Side-chain substitutions in a minibinder against NadR

The target is the transcription repressor NadR from Clostridiales Family XVII Incertae Sedis.

Target sequence: MSMTGEERRAWLKDHLKGTTPIAGHELSALLGVSRQVIVQDIALLRAEGYPIISTPRGYLFWEKPTGSIRTVVAVKHASSPEVVREELTTMVKSGVTVVNVIVAHPLYGELVGNLNLSTLDDVDRFMQNMQQMGASLLSELTDGVHLHTLEGAPDTIERAKWALAHKGFLLQASS

Starting binder sequence: NPADKDLRLLFAITYLRFGGDPEEALLQAIAYMREYGGVSLKELKELVRKNYPELADFVDFLDEEELEAAVRYFMNR

Here is the predicted structure of the unmutated complex.
């Protein structure tokens, strides 16, 4: 009936390789284990070097295309849902993946939330999920200066930076 | 209230971290507040009831031993 932890992690490796993310609560139900066990499994797989990402729809293996780079941008804007959607849409339309959001906290340090938004559908699902969980979740992530890791070809990253600057969202880094 | 804002920010961050699983996200958020903020279990339950009443049942059964286990699980990674 039950799988060993090693068998369960092998199952995860095979099933997270698909094109459809699987939510943590779905994995818990499918594998008959607590959500804490799933979180432990994901952490162990990540520690072994498996590239598991969190998306608004759940967990997925993601092998990064050759030639992509990552850069961090700092942004500031109003935290209304309309402005947050405009920010995220601007970046995704430029051809980048928005990997995460990073918020610095004076007590808790650098807080990193996974986004992995590549398409307009990803943005729509993200906005819907955040608003369903509470109107304040989105505003807390974007209240004040926050950072994003952008991933893509260098020209797509430059397009994203230009577009963000045009809308007045980009904080300019100085050397 | 700074503790309310801290809970909401930590929940939002951990919600994104755990693929949108609200119970796991909440557990990590309160573990952070316990470990780094020194917030008592009683206060954590009150904060959750206030900010996330739909998840209050999840934390109402939590005892000190379970919270300490969560702290060890999330903070030792």
């Amino acid at each position: 009936m039950s799988m060993t932890g090693e068998e369960r992690r092998a199952w995860l490796k095979d099933h997270l390789k698909g094109t459809t993310p699987i939510a943590g609560h779905e994995l818990s139900a499918l594998l008959g284990v607590s959500r804490q066990v799933i979180v432990q499994d994901i952490a162990l797989l990540r520690a072994e070097g498996y590239p598991i990402i969190s998306t608004p729809r759940g967990y997925l293996f993601w092998e990064k295309p050759t030639g992509s780079i990552r850069t961090v941008v700092a942004v500031k804007h109003a935290s209304s849902p309309e402005v947050v959607r405009e920010e995220l849409t601007t970046m995704v339309k430029s051809g980048v993946t928005v990997v995460n959001v990073i918020v610095a906290h004076p007590l808790y340090g650098e807080l990193v939330g996974n986004l992995n938004l590549s398409t307009l559908d990803d943005v729509d699902r993200f906005m819907q999920n955040m608003q369903q969980m509470g109107a304040s979740l989105l505003s807390e992530l974007t209240d004040g200066v926050h950072l994003h890791t952008l991933e893509g070809a260098p020209d797509t990253i430059e397009r994203a930076k230009w577009a963000l600057a045009h809308k007045g969202f980009l904080l300019q880094a100085s050397s | 209230n700074p503790a309310d804002k801290d809970l909401r920010l930590l929940f939002a961050i951990t919600y994104l971290r755990f693929g949108g699983d609200p119970e796991e996200a909440l557990l990590q958020a309160i573990a952070y507040m316990r470990e780094y903020g020194g917030v008592s279990l009683k206060e954590l339950k009150e904060l959750v009831r206030k900010n996330y009443p739909e998840l209050a049942d999840f934390v109402d059964f939590l005892d000190e031993e379970e919270l300490e286990a969560a702290v060890r699980y999330f903070m030792n990674r």

All structures and binding effects here are computed predictions that only experiments could confirm.

Variant 1. Our model suggests that L10R+Y52L severely hinders recognition of the target, so the starting design stays. Binder L10, in helix 1, rests against target Y108 and L111, while loop residue Y52 only grazes target M133. The variant cannot be placed reliably on the target. A charge in the hydrophobic contact at position 10 is the likelier cause, although the two substitutions are not separated.

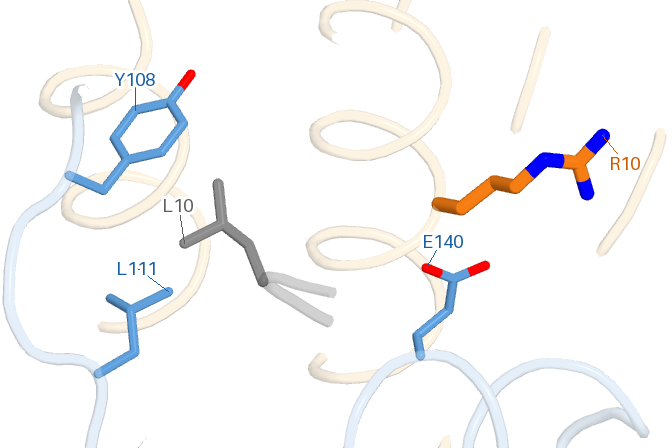
L10R overlaid on the earlier pose near target Y108, L111 and E140, with the old side chain gray, the new one orange and target residues blue. Each close-up shows one of several predicted models, with close polar atoms joined by dashes; the discussion ignores those that don't recur across predictions.

Variant 2. Relative to the starting design, L10R+D21E is predicted to bind far worse and is dropped. Binder loop residue D21 makes only a glancing contact with target G24, and glutamate preserves its charge. Again no dependable binding mode emerges. Both variants so far share L10R, which strengthens the inference that arginine suits target Y108 and L111 poorly.

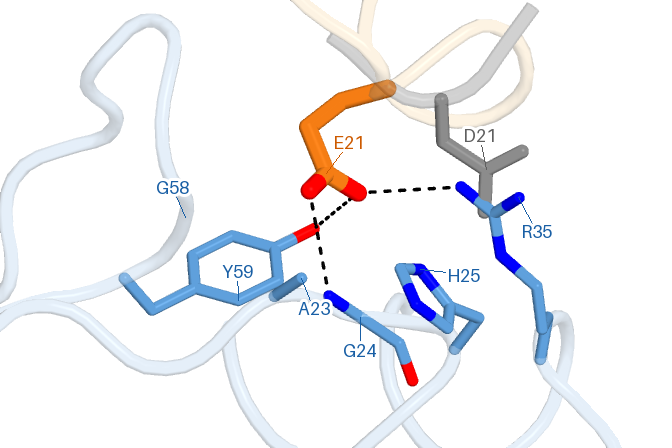
D21E with target residues including G24, H25 and R35.

Variant 3. Predicted binding after K5L+E24Y is weaker, and the starting design stays. In helix 1, binder K5 forms salt bridges with target E140 and D143; leucine trades these for a nonpolar contact with target L137. In helix 2, binder position 24 lies against target V39 as either glutamate or tyrosine. The lost charge pairing is a plausible explanation, though E24Y may contribute.

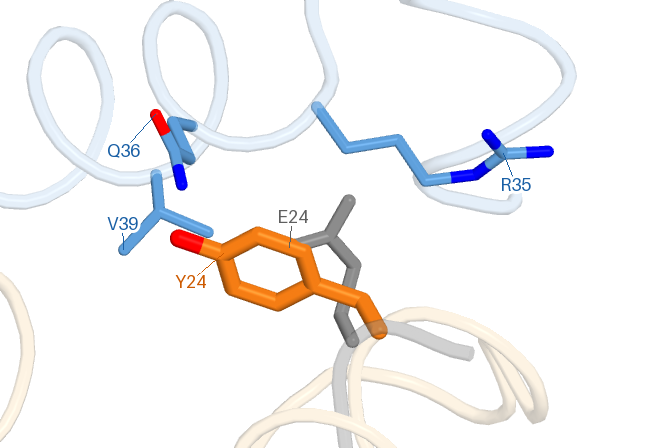
E24Y with target R35, Q36 and V39.

Variant 4. Relative to the starting design, F11K+R17K+G37S makes the modelled interaction much weaker, and none is kept. In helix 1, binder F11 contacts target M133 and L137, and binder R17 hydrogen-bonds to the backbone of target V112. Binder G37, in helix 2, just brushes target L107 and Y108. The variant has no convincing placement, so new contacts are unknown. Lysine seems a poor substitute for the hydrophobic ring at position 11, but any of the three substitutions could matter.

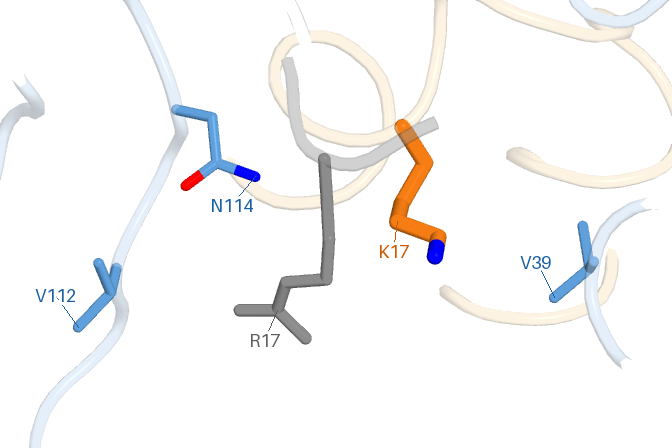
R17K overlaid on the earlier pose, with target V39, V112 and N114.

Variant 5. After F11L+I13H+R77V, the binder is expected to hold the target far more loosely than the starting design, which stays. Binder I13, in helix 1, sits among target L111, V112, G113 and L141, whereas R77, ending helix 5, scarcely reaches target A43 and L44. No reliable complex is obtained. Polar histidine may be costly to bury, and leucine at binder position 11 may cover target M133 and L137 less well, but their effects cannot be separated.

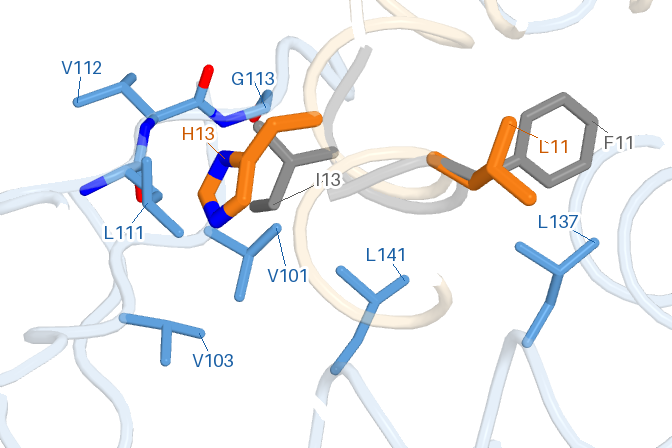
I13H and F11L overlaid on the earlier pose, with target residues including L111, V112, L137 and L141.

Variant 6. Our model suggests that Y15E+F74N hinders recognition of the target, so the pair is discarded. Binder Y15, in helix 1, lies against target M130 and M133, and F74, in helix 5, lightly touches target V39. Neither replacement keeps a lasting contact. The binder shifts, bringing its Y32 against target L111 and drawing its I13 away from target G113. Methionines pair well with aromatic rings, so losing the tyrosine probably matters more.

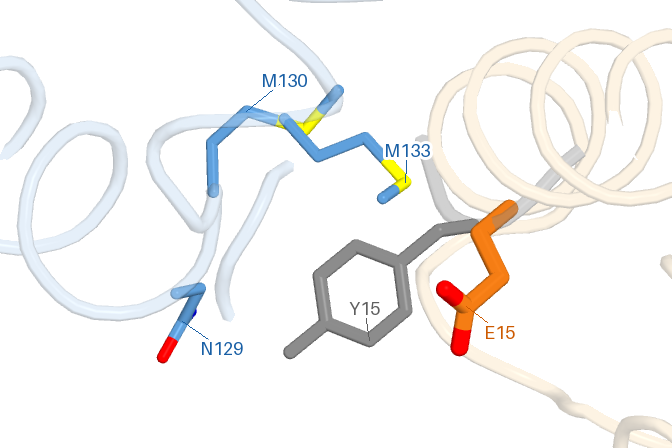
Y15E with target N129, M130 and M133.

Variant 7. Relative to the starting design, L16R is predicted to bind far worse and is rejected. Binder L16, in helix 1, fits into a hydrophobic pocket formed by target G113, L115, F126 and L141. With arginine there, the binder finds no well-defined position. This single substitution isolates the effect, and suggests that the pocket cannot accommodate a long, charged side chain.

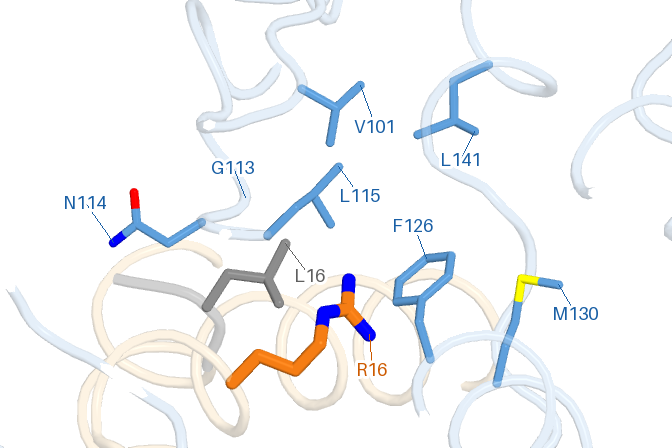
L16R with target residues including G113, L115, F126 and L141.

Variant 8. Computed binding after I13F is about the same, so the starting design stays. Phenylalanine keeps the contacts with target L111, V112 and L141, gives up G113 and reaches V101 and V103. Meanwhile, binder R17 loses its hydrogen bond to the backbone of target V112. The site appears to accept a larger hydrophobic group, with gains and losses that may cancel.

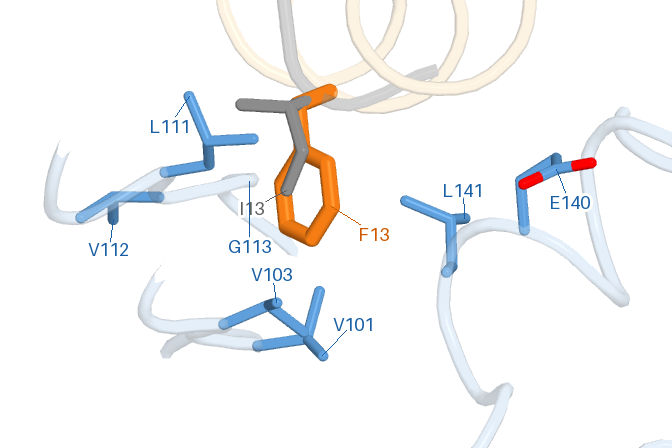
I13F with target residues including V101, V103, L111, V112 and L141.

Variant 9. Relative to the starting design, G20Y makes the predicted interaction stronger, and this variant becomes the best design so far. Glycine in this binder loop has no persistent contact with the target. Tyrosine reaches target T55, P56 and N129. The gain probably comes from the ring covering additional surface, extending the interface just beyond helix 1.

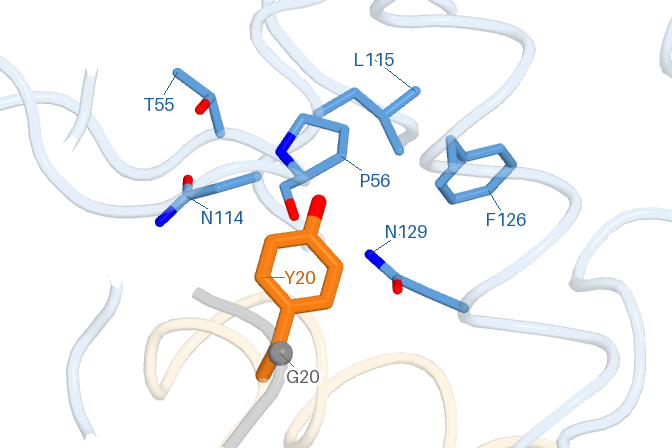
G20Y with target residues including T55, P56 and N129.

Variant 10. After R17Q+Y36K, the binder is expected to hold the target more tightly than the best design so far does, and both substitutions join G20Y. Binder Q17 preserves the hydrogen bond to the backbone of target V112, and K36, in helix 2, leans on target Y108 as the tyrosine did. Elsewhere, binder K5 gains a salt bridge to target E140, binder Y15 a hydrogen bond to the backbone of target N129, and binder Y73 a contact with target Q40. Binder D6 loses a hydrogen bond to target Y108. The benefit may therefore be indirect, and neither substitution can take sole credit.

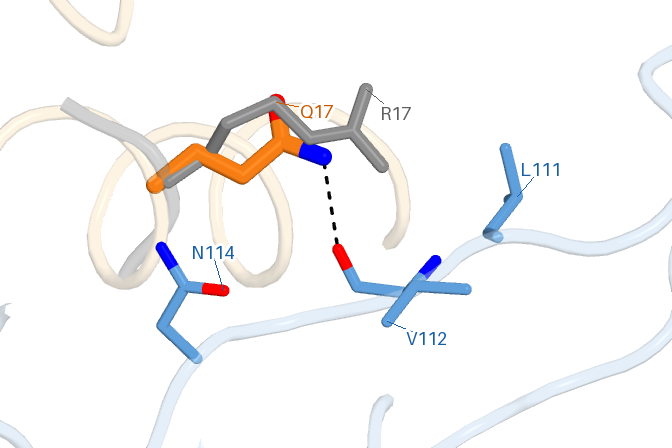
R17Q with target L111, V112 and N114.

Variant 11. Our model suggests that Y32R greatly hinders recognition of the target, so tyrosine is retained. In the best design so far, binder Y32 extends from helix 2 to meet target Y108. With arginine, no trustworthy arrangement of the complex is found. The aromatic contact may be important, or the ring may help support the binder's own fold.

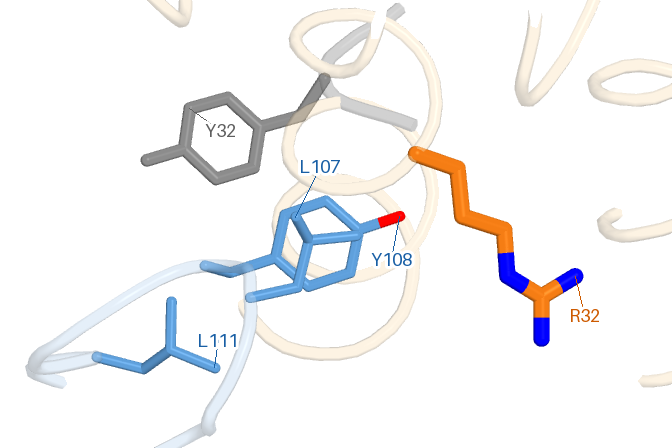
Y32R overlaid on the earlier pose, with target L107, Y108 and L111.

Variant 12. Relative to the best design so far, A12R+L16T+E54Q is predicted to bind far worse and is set aside. The binder adopts a different pose. Its A12, in helix 1, tucks against target L137 and L141, whereas arginine keeps only L137. Binder T16 leaves the leucine's pocket and merely skims target M130, M133, A135 and L137. Binder loop position 54 loses its faint contact with target M133. Crowding at position 12 and poorer hydrophobic filling at position 16 are both plausible causes.

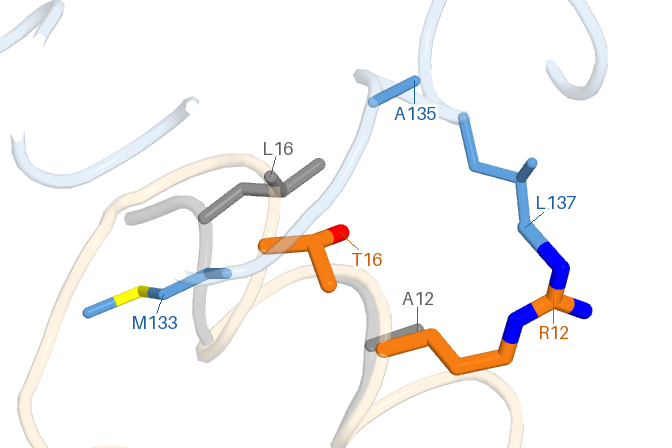
L16T and A12R with target M133, A135 and L137, the old binder overlaid on the new pose.

Variant 13. Modelled binding after L10N+F18M is weaker than for the best design so far, and neither substitution is kept. Binder N10 hardly reaches target Y108 and L111, while binder loop position 18 contacts target V39 with either side chain. Together with the L10R variants, this points to a need for hydrophobic bulk at position 10, although that position has not been changed alone.

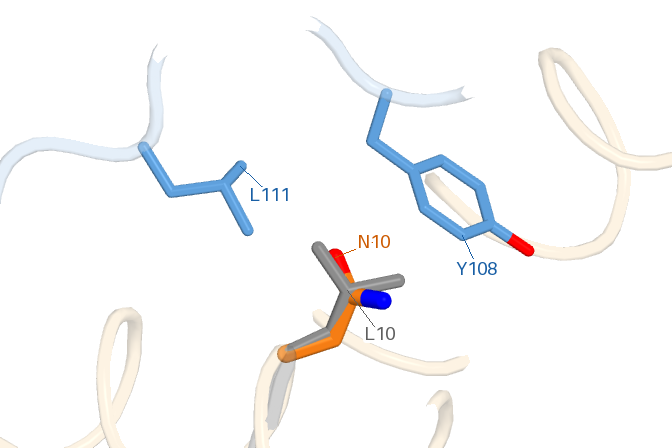
L10N with target Y108 and L111.

Variant 14. Relative to the best design so far, L16Q makes the computed interaction much weaker, so leucine stays. Binder L16 contacts target G113, L115, F126, M130 and L141. With glutamine, the binder docks differently and this side chain only brushes target M130 and G134. Glutamine is neutral, so charge alone cannot explain the results here: arginine, threonine and glutamine together suggest that the pocket disfavors polar groups.

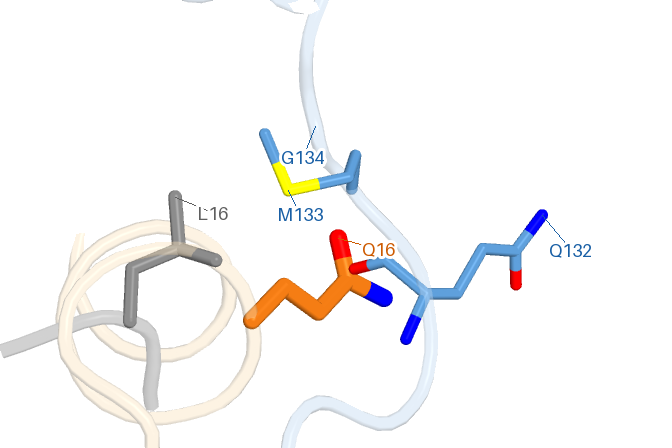
L16Q with target Q132, M133 and G134, the old binder overlaid on the new pose.

Variant 15. After Q17N+Y52F+E54Q, the binder is predicted to grip the target more tightly than the best design so far does, and all three are carried forward. Binder N17 keeps the hydrogen bond to the backbone of target V112 and adds bonds to the backbone and side chain of target N114. Binder F52 contacts target L137 as the tyrosine did, and Q54 settles against target M133, which glutamate only grazed. Binder K5 and L9 gain contacts with target E140 and L141, respectively, while binder D21 loses a salt bridge to target R35. The shorter amide at position 17 and the neutral side chain at 54 may both help, but neither is tested alone.

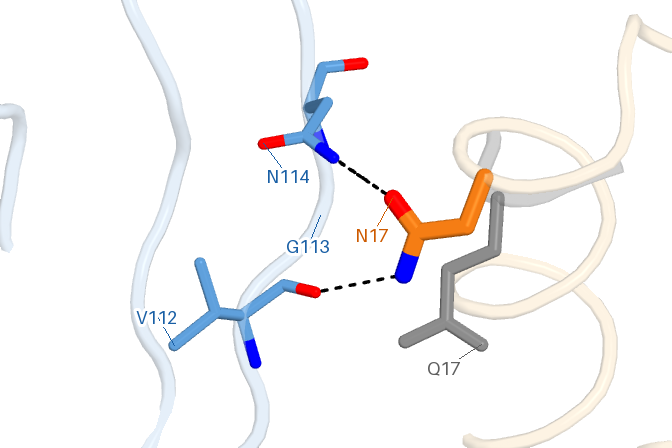
Q17N with target V112, G113 and N114.

Variant 16. Our model suggests that L9R hinders recognition of the target, and it is not adopted. Binder L9, in helix 1, nestles among target V103, L111, E140 and L141. Arginine retains the contact with L111 and hydrogen-bonds to the backbone of E140, but loses the other packing. Binder D21 and E24 gain interactions with target R35, and binder Y73 bonds to the backbone of target Q40, while binder K5 loses its packing against target E140. These gains apparently do not repay the lost hydrophobic burial.

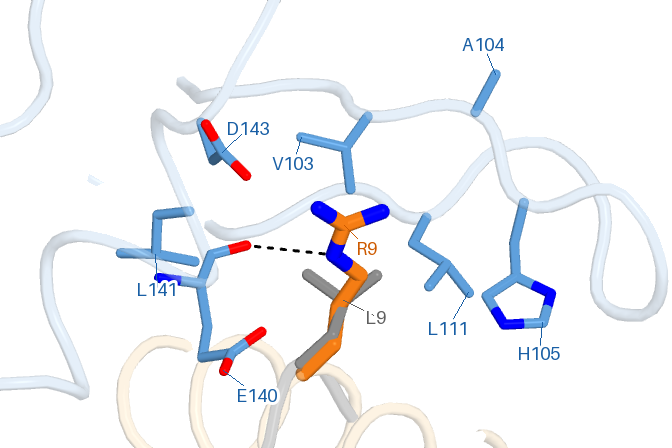
L9R with target residues including V103, L111, E140 and L141.

The best design overall is variant 15, which differs from the start by R17N+G20Y+Y36K+Y52F+E54Q. It is predicted to bind far better than the starting design, and its interface is modelled with confidence.

Final binder sequence: NPADKDLRLLFAITYLNFGYDPEEALLQAIAYMREKGGVSLKELKELVRKNFPQLADFVDFLDEEELEAAVRYFMNR

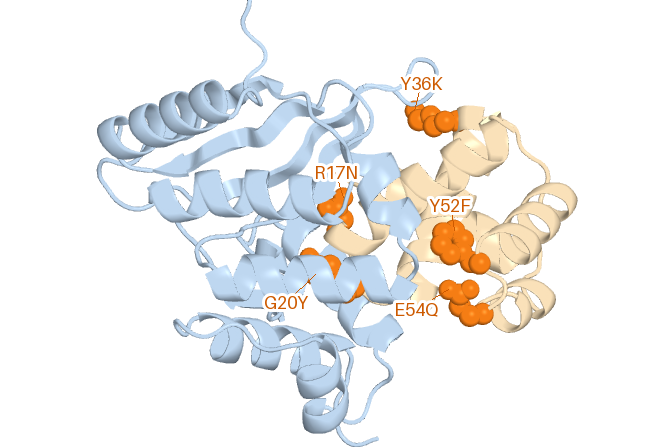
The final complex, with the target pale blue, the binder pale orange and the side chains that differ from the start as orange spheres.

For this target, the predictions favor a hydrophobic face on binder helix 1, made of L9, L10, F11, A12, I13, Y15 and L16. It covers target Y108, the strand residues V103 and L111 to G113, and the helical residues F126, M130, M133, L137 and L141. The evidence for leucine is clearest at binder positions 16 and 9. Position 13 accepts isoleucine or phenylalanine, and combined substitutions suggest keeping position 10 hydrophobic, 12 small, and 11 and 15 aromatic.

Around that face, the favored design has positive charges at binder positions 5 and 8, facing the acidic patch of target E140 and D143, and a short amide at 17 that bonds to target V112 and N114. Tyrosine suits binder position 20, beside target P56 and N129, and position 32, beside target Y108. Binder K36, F52 and Q54 supply further contacts, though their individual value is unknown. Above all, the predictions argue against putting charged or polar side chains into the hydrophobic face, even where they offer a new hydrogen bond.